# Fitting a nanobody to a RING-type E3 ubiquitin transferase

A tryptophan on a helix was the landmark of this binding site, with an arginine one turn away and a loop bearing isoleucine, glutamine and aspartate nearby. The target was a RING-type E3 ubiquitin transferase from perching birds (Passeriformes), possibly just one domain of it, and the binder was a nanobody. All structures and binding changes described here came from computation, not laboratory measurement.

Target sequence: MPGRSLTTNSNCPICQDTCEDVASTLPCHHQFCLGCILRWTERNPVCPLCRRTIVTVQFSDHGEDDYLEASITVPEELLDTDCPLSPSISD

Starting nanobody: QVQLVESGGGLVQAGGSLRLSCAASGITVSEYNMAWYRQDPGKQRALVARIRSSGSIKYDDSVKGRFTISRDNAKNTVHLQMNSLKPEDTAVYYCNAVDQYRMDAYWGQGTQVTVSS

Structure prediction before any mutation:
């Protein structure tokens, strides 16, 4: 049975190189180099793999099980928060 | 407007070859990190081969020695030469372009590769 990471290399879609520090995005749960995704989201908070808006970046403290989170500043046009009663928008 | 258009997919017998092409407009391929990804049903896209703007090339281990990525700057096109094809190479193949400084990411529509025994 192949391992969980079939390619054995965590290739970052941004820099196209192996990740030294892996980060995961929420809500889409994609993985990138921590530095790459933090720099990416400073200007464009949209996931390069799936184009969903990134609201949180999770990463571990070098080999520990606990994780840290960075909240991403999202431009107001990408936040659908001015219509709290619309159930279709919360999908 | 940026557009990536893949071509060259199709049905081929095992052991055969295909050459995928990705014609780009609205960007200059030499300025982007260009890549080919594959997607199996129900799975995330997985890297097959990439060429960074620097010219540095990397392959997934499963295709090394069989696939070759190349870039034709004059035609603004990226290619994937796929040799010694196996049934497990069957997938939809996508061209991808990323500029990590402009924070732009683009994808083609995908081209189906089917390898029969």

Residues are numbered sequentially along each chain, not by an antibody scheme. In the starting model, the binder's CDR1, CDR2 and adjoining framework gathered around target Q16 and D17, while CDR3 lay across target I14, C15, the W40 helix and P48. Each trial mutated the best design so far, called the incumbent.

## The Q16 contact and the CDR3 loop

Trial 1 changed A to P at position 35, in CDR1, where the alanine only grazed target Q16. The predicted outcome for binding was no change. Proline sat more closely against Q16, but the surrounding contacts reshuffled: binder N33 gained a hydrogen bond to Q16 while binder Y37 lost one. Gains and losses may have cancelled, and the starting design remained the incumbent.

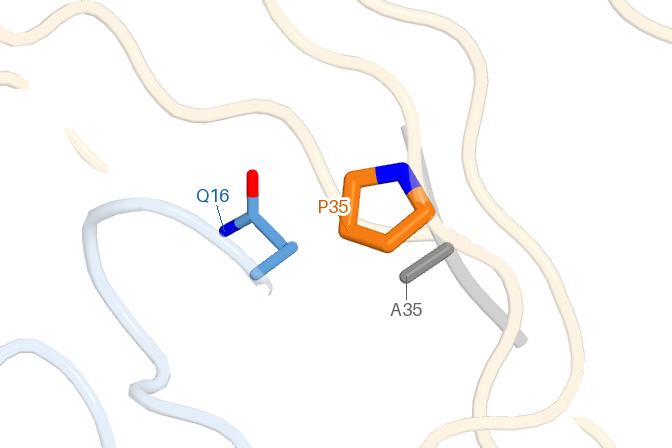
A to P at position 35 beside target Q16, with the old side chain gray, the new one orange and the target blue. Each close-up shows one of several predicted models, with close polar atoms joined by dashes; the description keeps to bonds found in a majority of the models.

Trial 2 evaluated D to E at position 104, a CDR3 residue in marginal contact with target W40. The computed call was favorable, and the variant became the incumbent. Glutamate kept the charge and added reach, yet it too only brushed W40, so the contacts did not explain the gain.

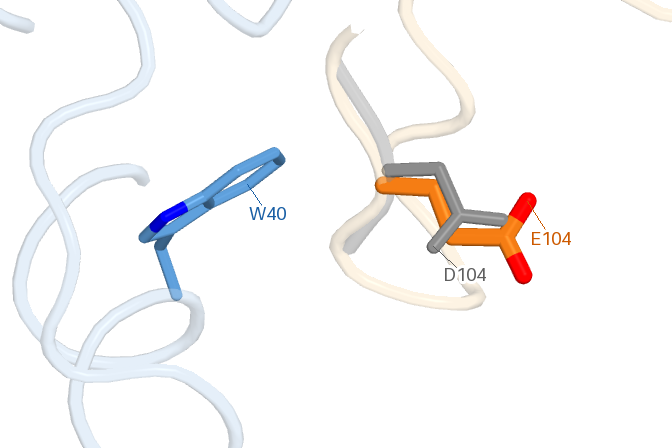
D to E at position 104, with target W40.

Trial 3 made D to S at position 99, another CDR3 aspartate at the fringe of target W40. The binder ended up binding far worse in the prediction, and the mutation was dropped. The variant could not be placed reliably on the target. So slight a contact could hardly account for this; the aspartate may instead have helped shape CDR3.

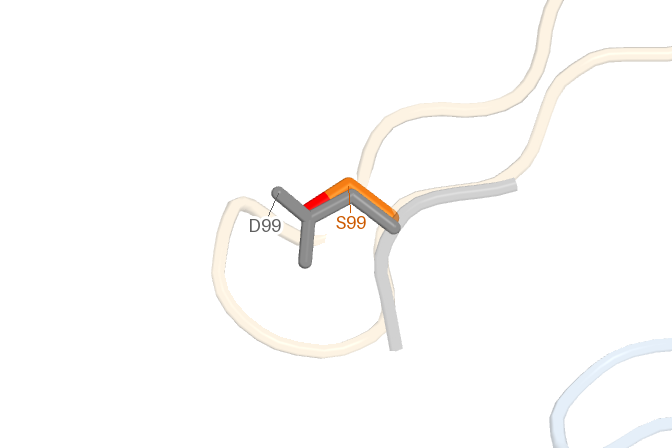
D to S at position 99, with no target residue near enough to draw.

Trial 4 combined N to I at position 33, R to V at position 52 and M to Q at position 103. N33 had hydrogen-bonded to the backbone of target I14, R52 in CDR2 had formed a salt bridge with target D17, and both had touched Q16. M103 had lain against target R39, W40 and R43, its backbone bonded to N44. The variant was flagged as probably far looser than the incumbent and was discarded. No trustworthy pose emerged. Losing polar partners for the target loop was a plausible cause, but no single mutation could be blamed.

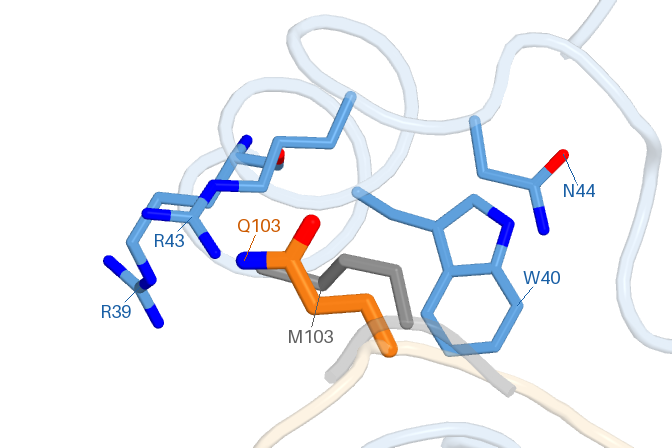
M to Q at position 103, overlaid on the earlier pose, with target R39, W40, R43 and N44.

Trial 5 made R to G at position 52, Q to L at position 100 and M to P at position 103. These replaced the partner of target D17, a CDR3 glutamine resting on target C15, and the methionine on the W40 helix. Compared with the incumbent, the set produced far looser predicted binding and was rejected. The pose was again uncertain. Glycine could not keep the salt bridge and proline restricts the backbone, so either might have contributed.

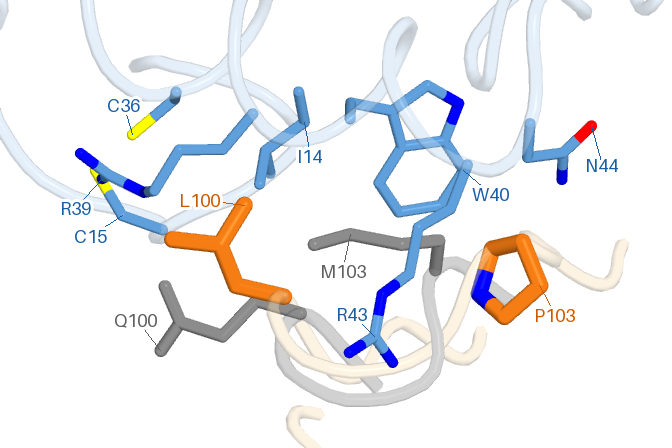
Q to L at position 100 and M to P at position 103, overlaid on the earlier pose, with target I14, C15, C36, R39, W40, R43 and N44.

Trial 6 returned to the aspartate that skimmed target W40, with D to E at position 99. With this mutation, binding was likely to be far poorer, and the incumbent stood. No dependable pose was found even though the charge was preserved. Since serine had also failed, the position seemed to need aspartate's particular combination of length and charge, perhaps to brace the loop.

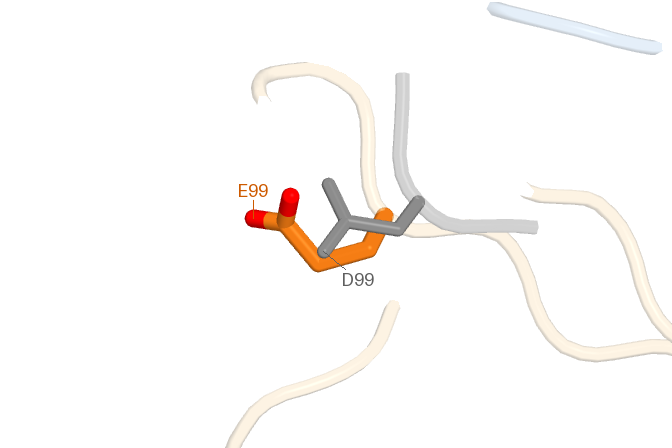
D to E at position 99, with no target residue within drawing range.

## The helical face around W40

Trial 7 changed M to A at position 103, where methionine had spread across target R39, W40 and R43. The predicted outcome was a large improvement, and the variant became the incumbent. Alanine kept the contact with W40 and the backbone hydrogen bond to target N44. Elsewhere, binder R50 and K58 gained salt bridges to target D17, and binder N96 bonded to Q16, while N33 and Y37 lost their hydrogen bonds. Removing bulk beside the helix, while keeping an ordinary backbone, may have let the whole nanobody settle better against the target loop.

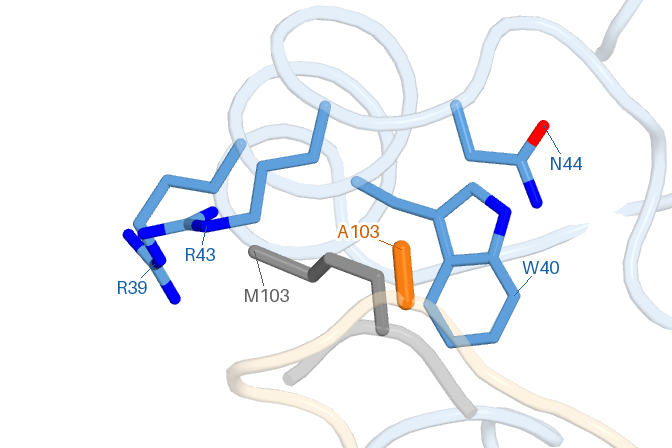
M to A at position 103, with target R39, W40, R43 and N44.

Trial 8 evaluated A to P at position 35, R to K at position 52 and A to M at position 105. A35 had grazed target Q16, R52 had engaged D17 and the backbone of C15, and A105 in CDR3 had rested on target W40 and P48. The computed call was favorable, and all three mutations entered the incumbent.

The pose shifted. Proline pressed against Q16, lysine kept the D17 salt bridge, and methionine lay on target P13 and P48. Binder V98 gained contact with target I14 and N33 replaced N96 in bonding to Q16, while backbone bonds to target R43 and N44 disappeared. A flexible, nonpolar methionine plausibly suited the proline rings, but the credit belonged to the set.

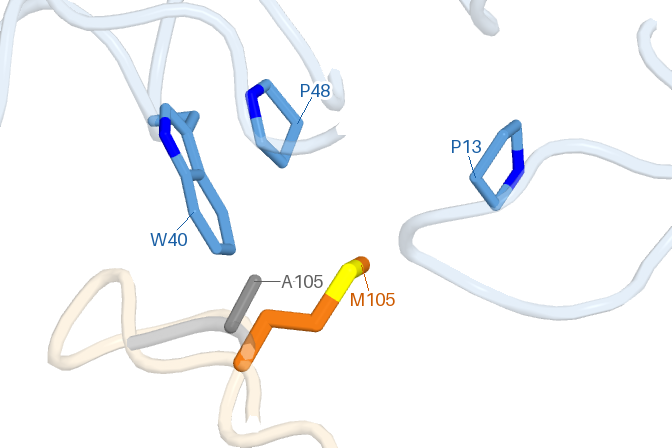
A to M at position 105, with target P13, W40 and P48.

Trial 9 made Q to L at position 100 on its own. The glutamine by then made only glancing contact with target I14, C15, C36 and W40. The binder ended up binding about as well as before in the model, so the glutamine stayed. Leucine nestled against target I14, C36, R39 and W40, but binder R50 lost its hydrogen bond to the Q16 backbone, which may have offset the added packing.

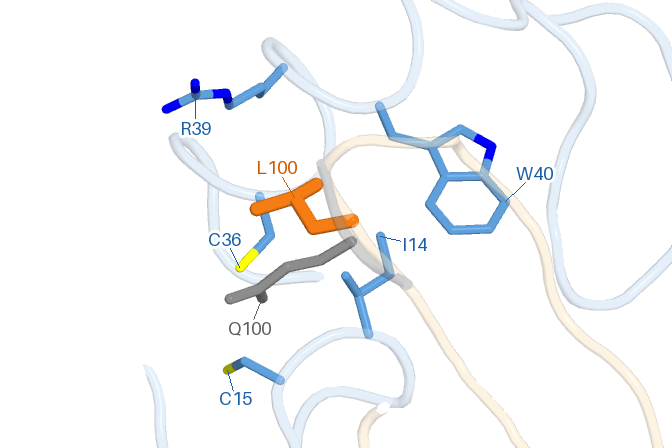
Q to L at position 100, with target I14, C15, C36, R39 and W40.

## The loop from I14 to D17

Trial 10 combined N to Y at position 33, K to F at position 52 and R to L at position 102. N33 had hydrogen-bonded to target Q16, K52 had paired with D17, and R102 in CDR3 had sat near the like-charged target R43. The variant was flagged as probably far looser than the incumbent and was set aside. It gave no credible pose. Aromatic rings may have been poor replacements for the polar partners of Q16 and D17, though the mutations were not separated.

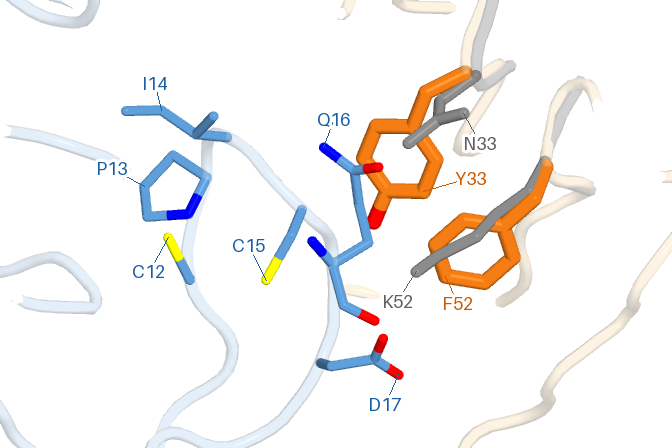
N to Y at position 33 and K to F at position 52, overlaid on the earlier pose, with target C12 through D17.

Trial 11 made V to Y at position 98, where the CDR3 valine had leaned on target I14. Compared with the incumbent, this produced far looser predicted binding, and valine was retained. The variant's placement was unreliable. Valine against isoleucine is a compact hydrophobic pairing, and tyrosine was probably too large for the space.

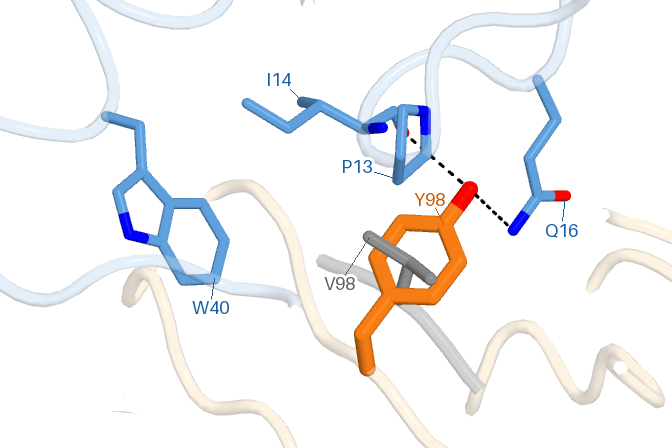
V to Y at position 98, with target P13, I14, Q16 and W40.

## The surface around R43 and P48

Trial 12 made P to A at position 35, A to P at position 103 and M to I at position 105. P35 had contacted target Q16, A103 had met W40 and R43, and M105 had covered P13 and P48. With these mutations, binding was likely to be far poorer, and none was kept. In a shifted pose, alanine drew back from Q16, the new proline added contact with target N44, and isoleucine touched W40 and P48 but not P13. Binder N33 and L47 also let go of Q16. Any of the three mutations could have contributed.

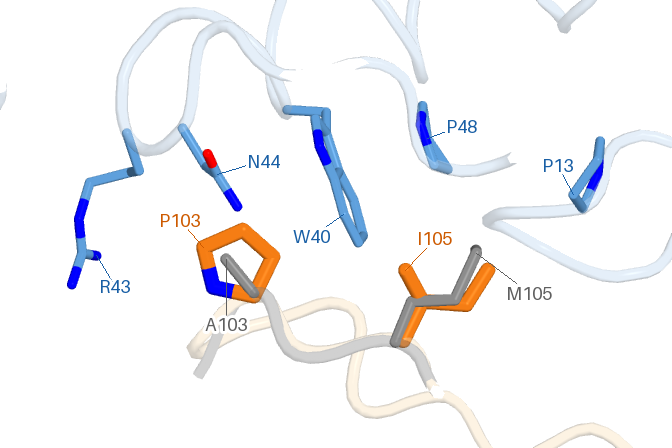
M to I at position 105 and A to P at position 103, with the old binder overlaid on the new pose beside target P13, W40, R43, N44 and P48.

Trial 13 isolated A to P at position 103, the alanine facing target W40 and R43. The predicted outcome was a large decline, so alanine stayed. Proline kept those contacts and added N44, so lost packing was not the explanation. Its rigid ring and missing backbone NH may have suited this part of CDR3 poorly, which could also have sufficed to spoil trials 5 and 12.

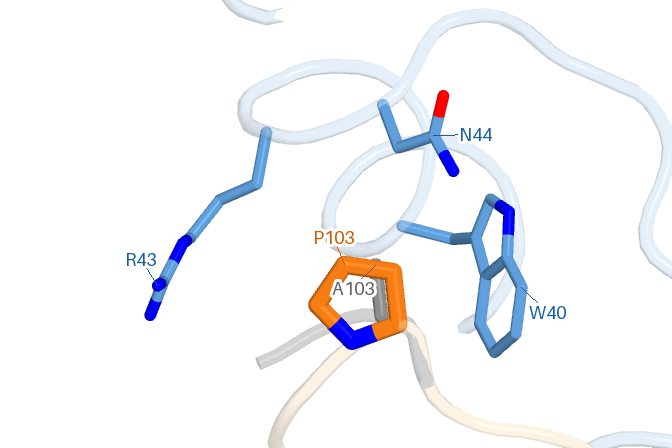
A to P at position 103, with target W40, R43 and N44.

Trial 14 evaluated P to A at position 35, R to D at position 102 and M to K at position 105. The old residues had faced target Q16, R43 and the P13 and P48 pair, respectively. The computed call was strongly unfavorable, and the incumbent was unchanged. No convincing pose was obtained. A charged lysine on the nonpolar prolines was one possible cause, but it was not tested alone.

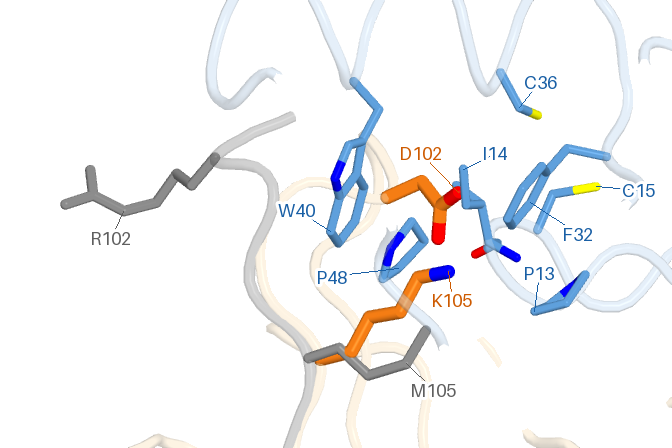
M to K at position 105 and R to D at position 102, overlaid on the earlier pose, with target P13, I14, C15, F32, C36, W40 and P48.

Trial 15 made R to E at position 102, reversing the positive charge that had sat near target R43. The binder ended up with about the same predicted binding, and the mutation was not adopted. Glutamate did form a salt bridge with R43. Such a pair may be worth little at the edge of an interface, where water can screen both attraction and repulsion.

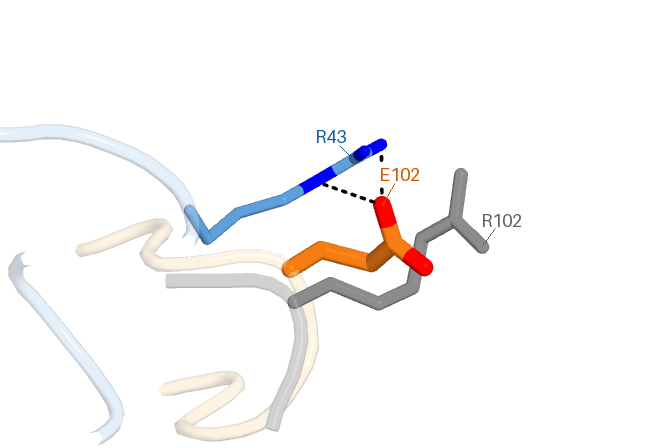
R to E at position 102, with target R43.

Trial 16 made Y to R at position 101, a CDR3 tyrosine that had scarcely reached target R43. The variant was flagged as probably indistinguishable from the incumbent, which was retained. The arginine's backbone bonded to R43, binder A103 regained its bond to target N44, and binder Q100 closed on I14 and C15. The new residue's bond did not use its side chain, suggesting that side-chain identity mattered little here.

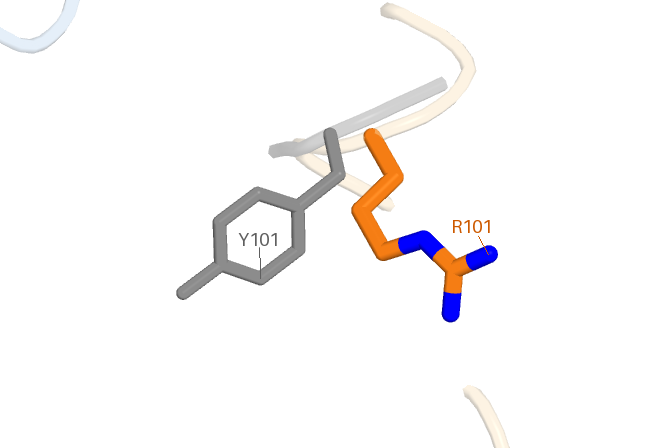
Y to R at position 101, with no target residue close enough to show.

## The contacts at Q16, D17 and P13

Trial 17 changed P to R at position 35, where proline had rested against target Q16. Compared with the incumbent, this produced far looser predicted binding, and proline remained. Arginine kept the Q16 contact and hydrogen-bonded to the backbones of target P13 and I14. However, binder N33 lost its bond to Q16, V98 parted from I14, and L47 left target N11. The long side chain probably crowded a spot that had accommodated both alanine and proline.

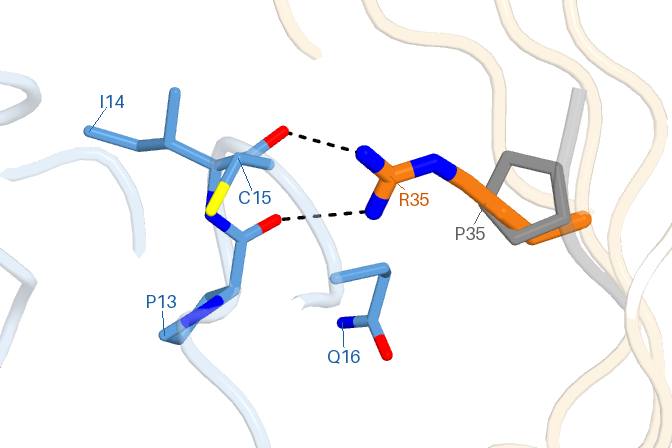
P to R at position 35, with target P13, I14, C15 and Q16.

Trial 18 combined K to R at position 52, E to I at position 104 and M to L at position 105. K52 had paired with target D17, E104 had brushed W40, and M105 had spanned P13 and P48. With these mutations, binding was likely to be far poorer, and the variant was rejected. Arginine preserved the salt bridge, isoleucine stayed marginal to W40, and leucine touched W40 and P48 instead of reaching P13. Losing either that reach or the glutamate might have mattered, but the contacts did not settle the cause.

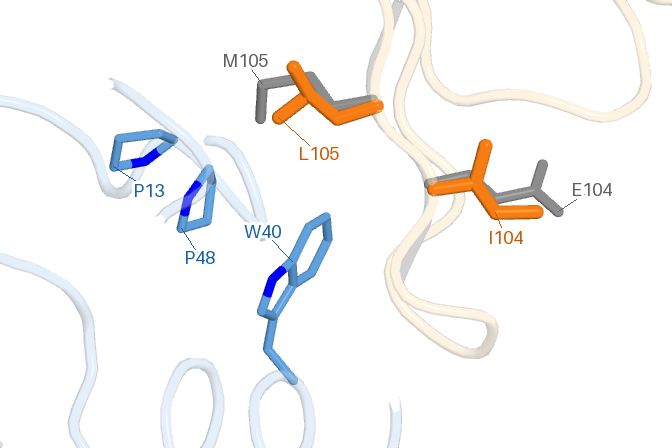
M to L at position 105 and E to I at position 104, with target P13, W40 and P48.

## What the target wanted from a binder

The best design was the incumbent from trial 8, carrying P35, K52, A103, E104 and M105. It was predicted to bind far better than the starting nanobody, with moderate confidence in the modelled interface.

Final nanobody: QVQLVESGGGLVQAGGSLRLSCAASGITVSEYNMPWYRQDPGKQRALVARIKSSGSIKYDDSVKGRFTISRDNAKNTVHLQMNSLKPEDTAVYYCNAVDQYRAEMYWGQGTQVTVSS

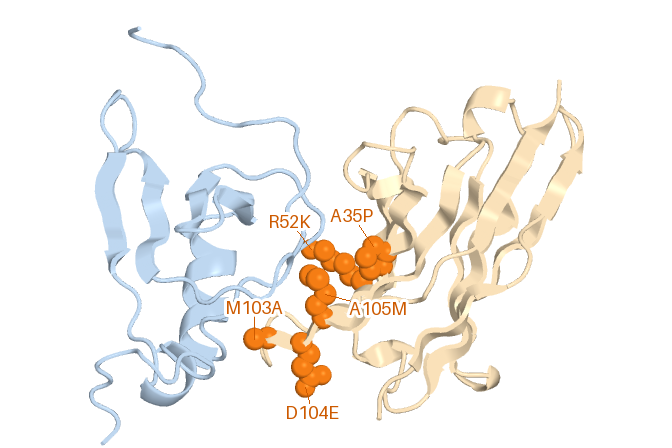
The whole final complex, with the target pale blue, the binder pale orange and the side chains that differ from the start as orange spheres.

At the target loop, the predictions favored polar and positive partners. Binder R50, K52 and K58 surrounded target D17, while N33, P35, L47 and R50 held Q16. Every variant that removed the charge at position 52 fared badly, though always alongside other mutations.

On the nonpolar surfaces, the predictions favored a close fit: compact valine at position 98 against target I14, and alanine at 103 against W40 and R43. Methionine at 105, the only residue modelled there that reached target P13 as well as P48, also appeared suitable, although its effect was never isolated. Aspartate at 99 and glutamate at 104 were preferred despite hardly touching the target, whereas the single mutations at positions 100 to 102 added contacts without predicted benefit.

The changes to avoid, according to the predictions, were a long side chain such as arginine at 35, a bulky ring at 98, replacement of the aspartate at 99, and either proline or methionine's bulk at 103.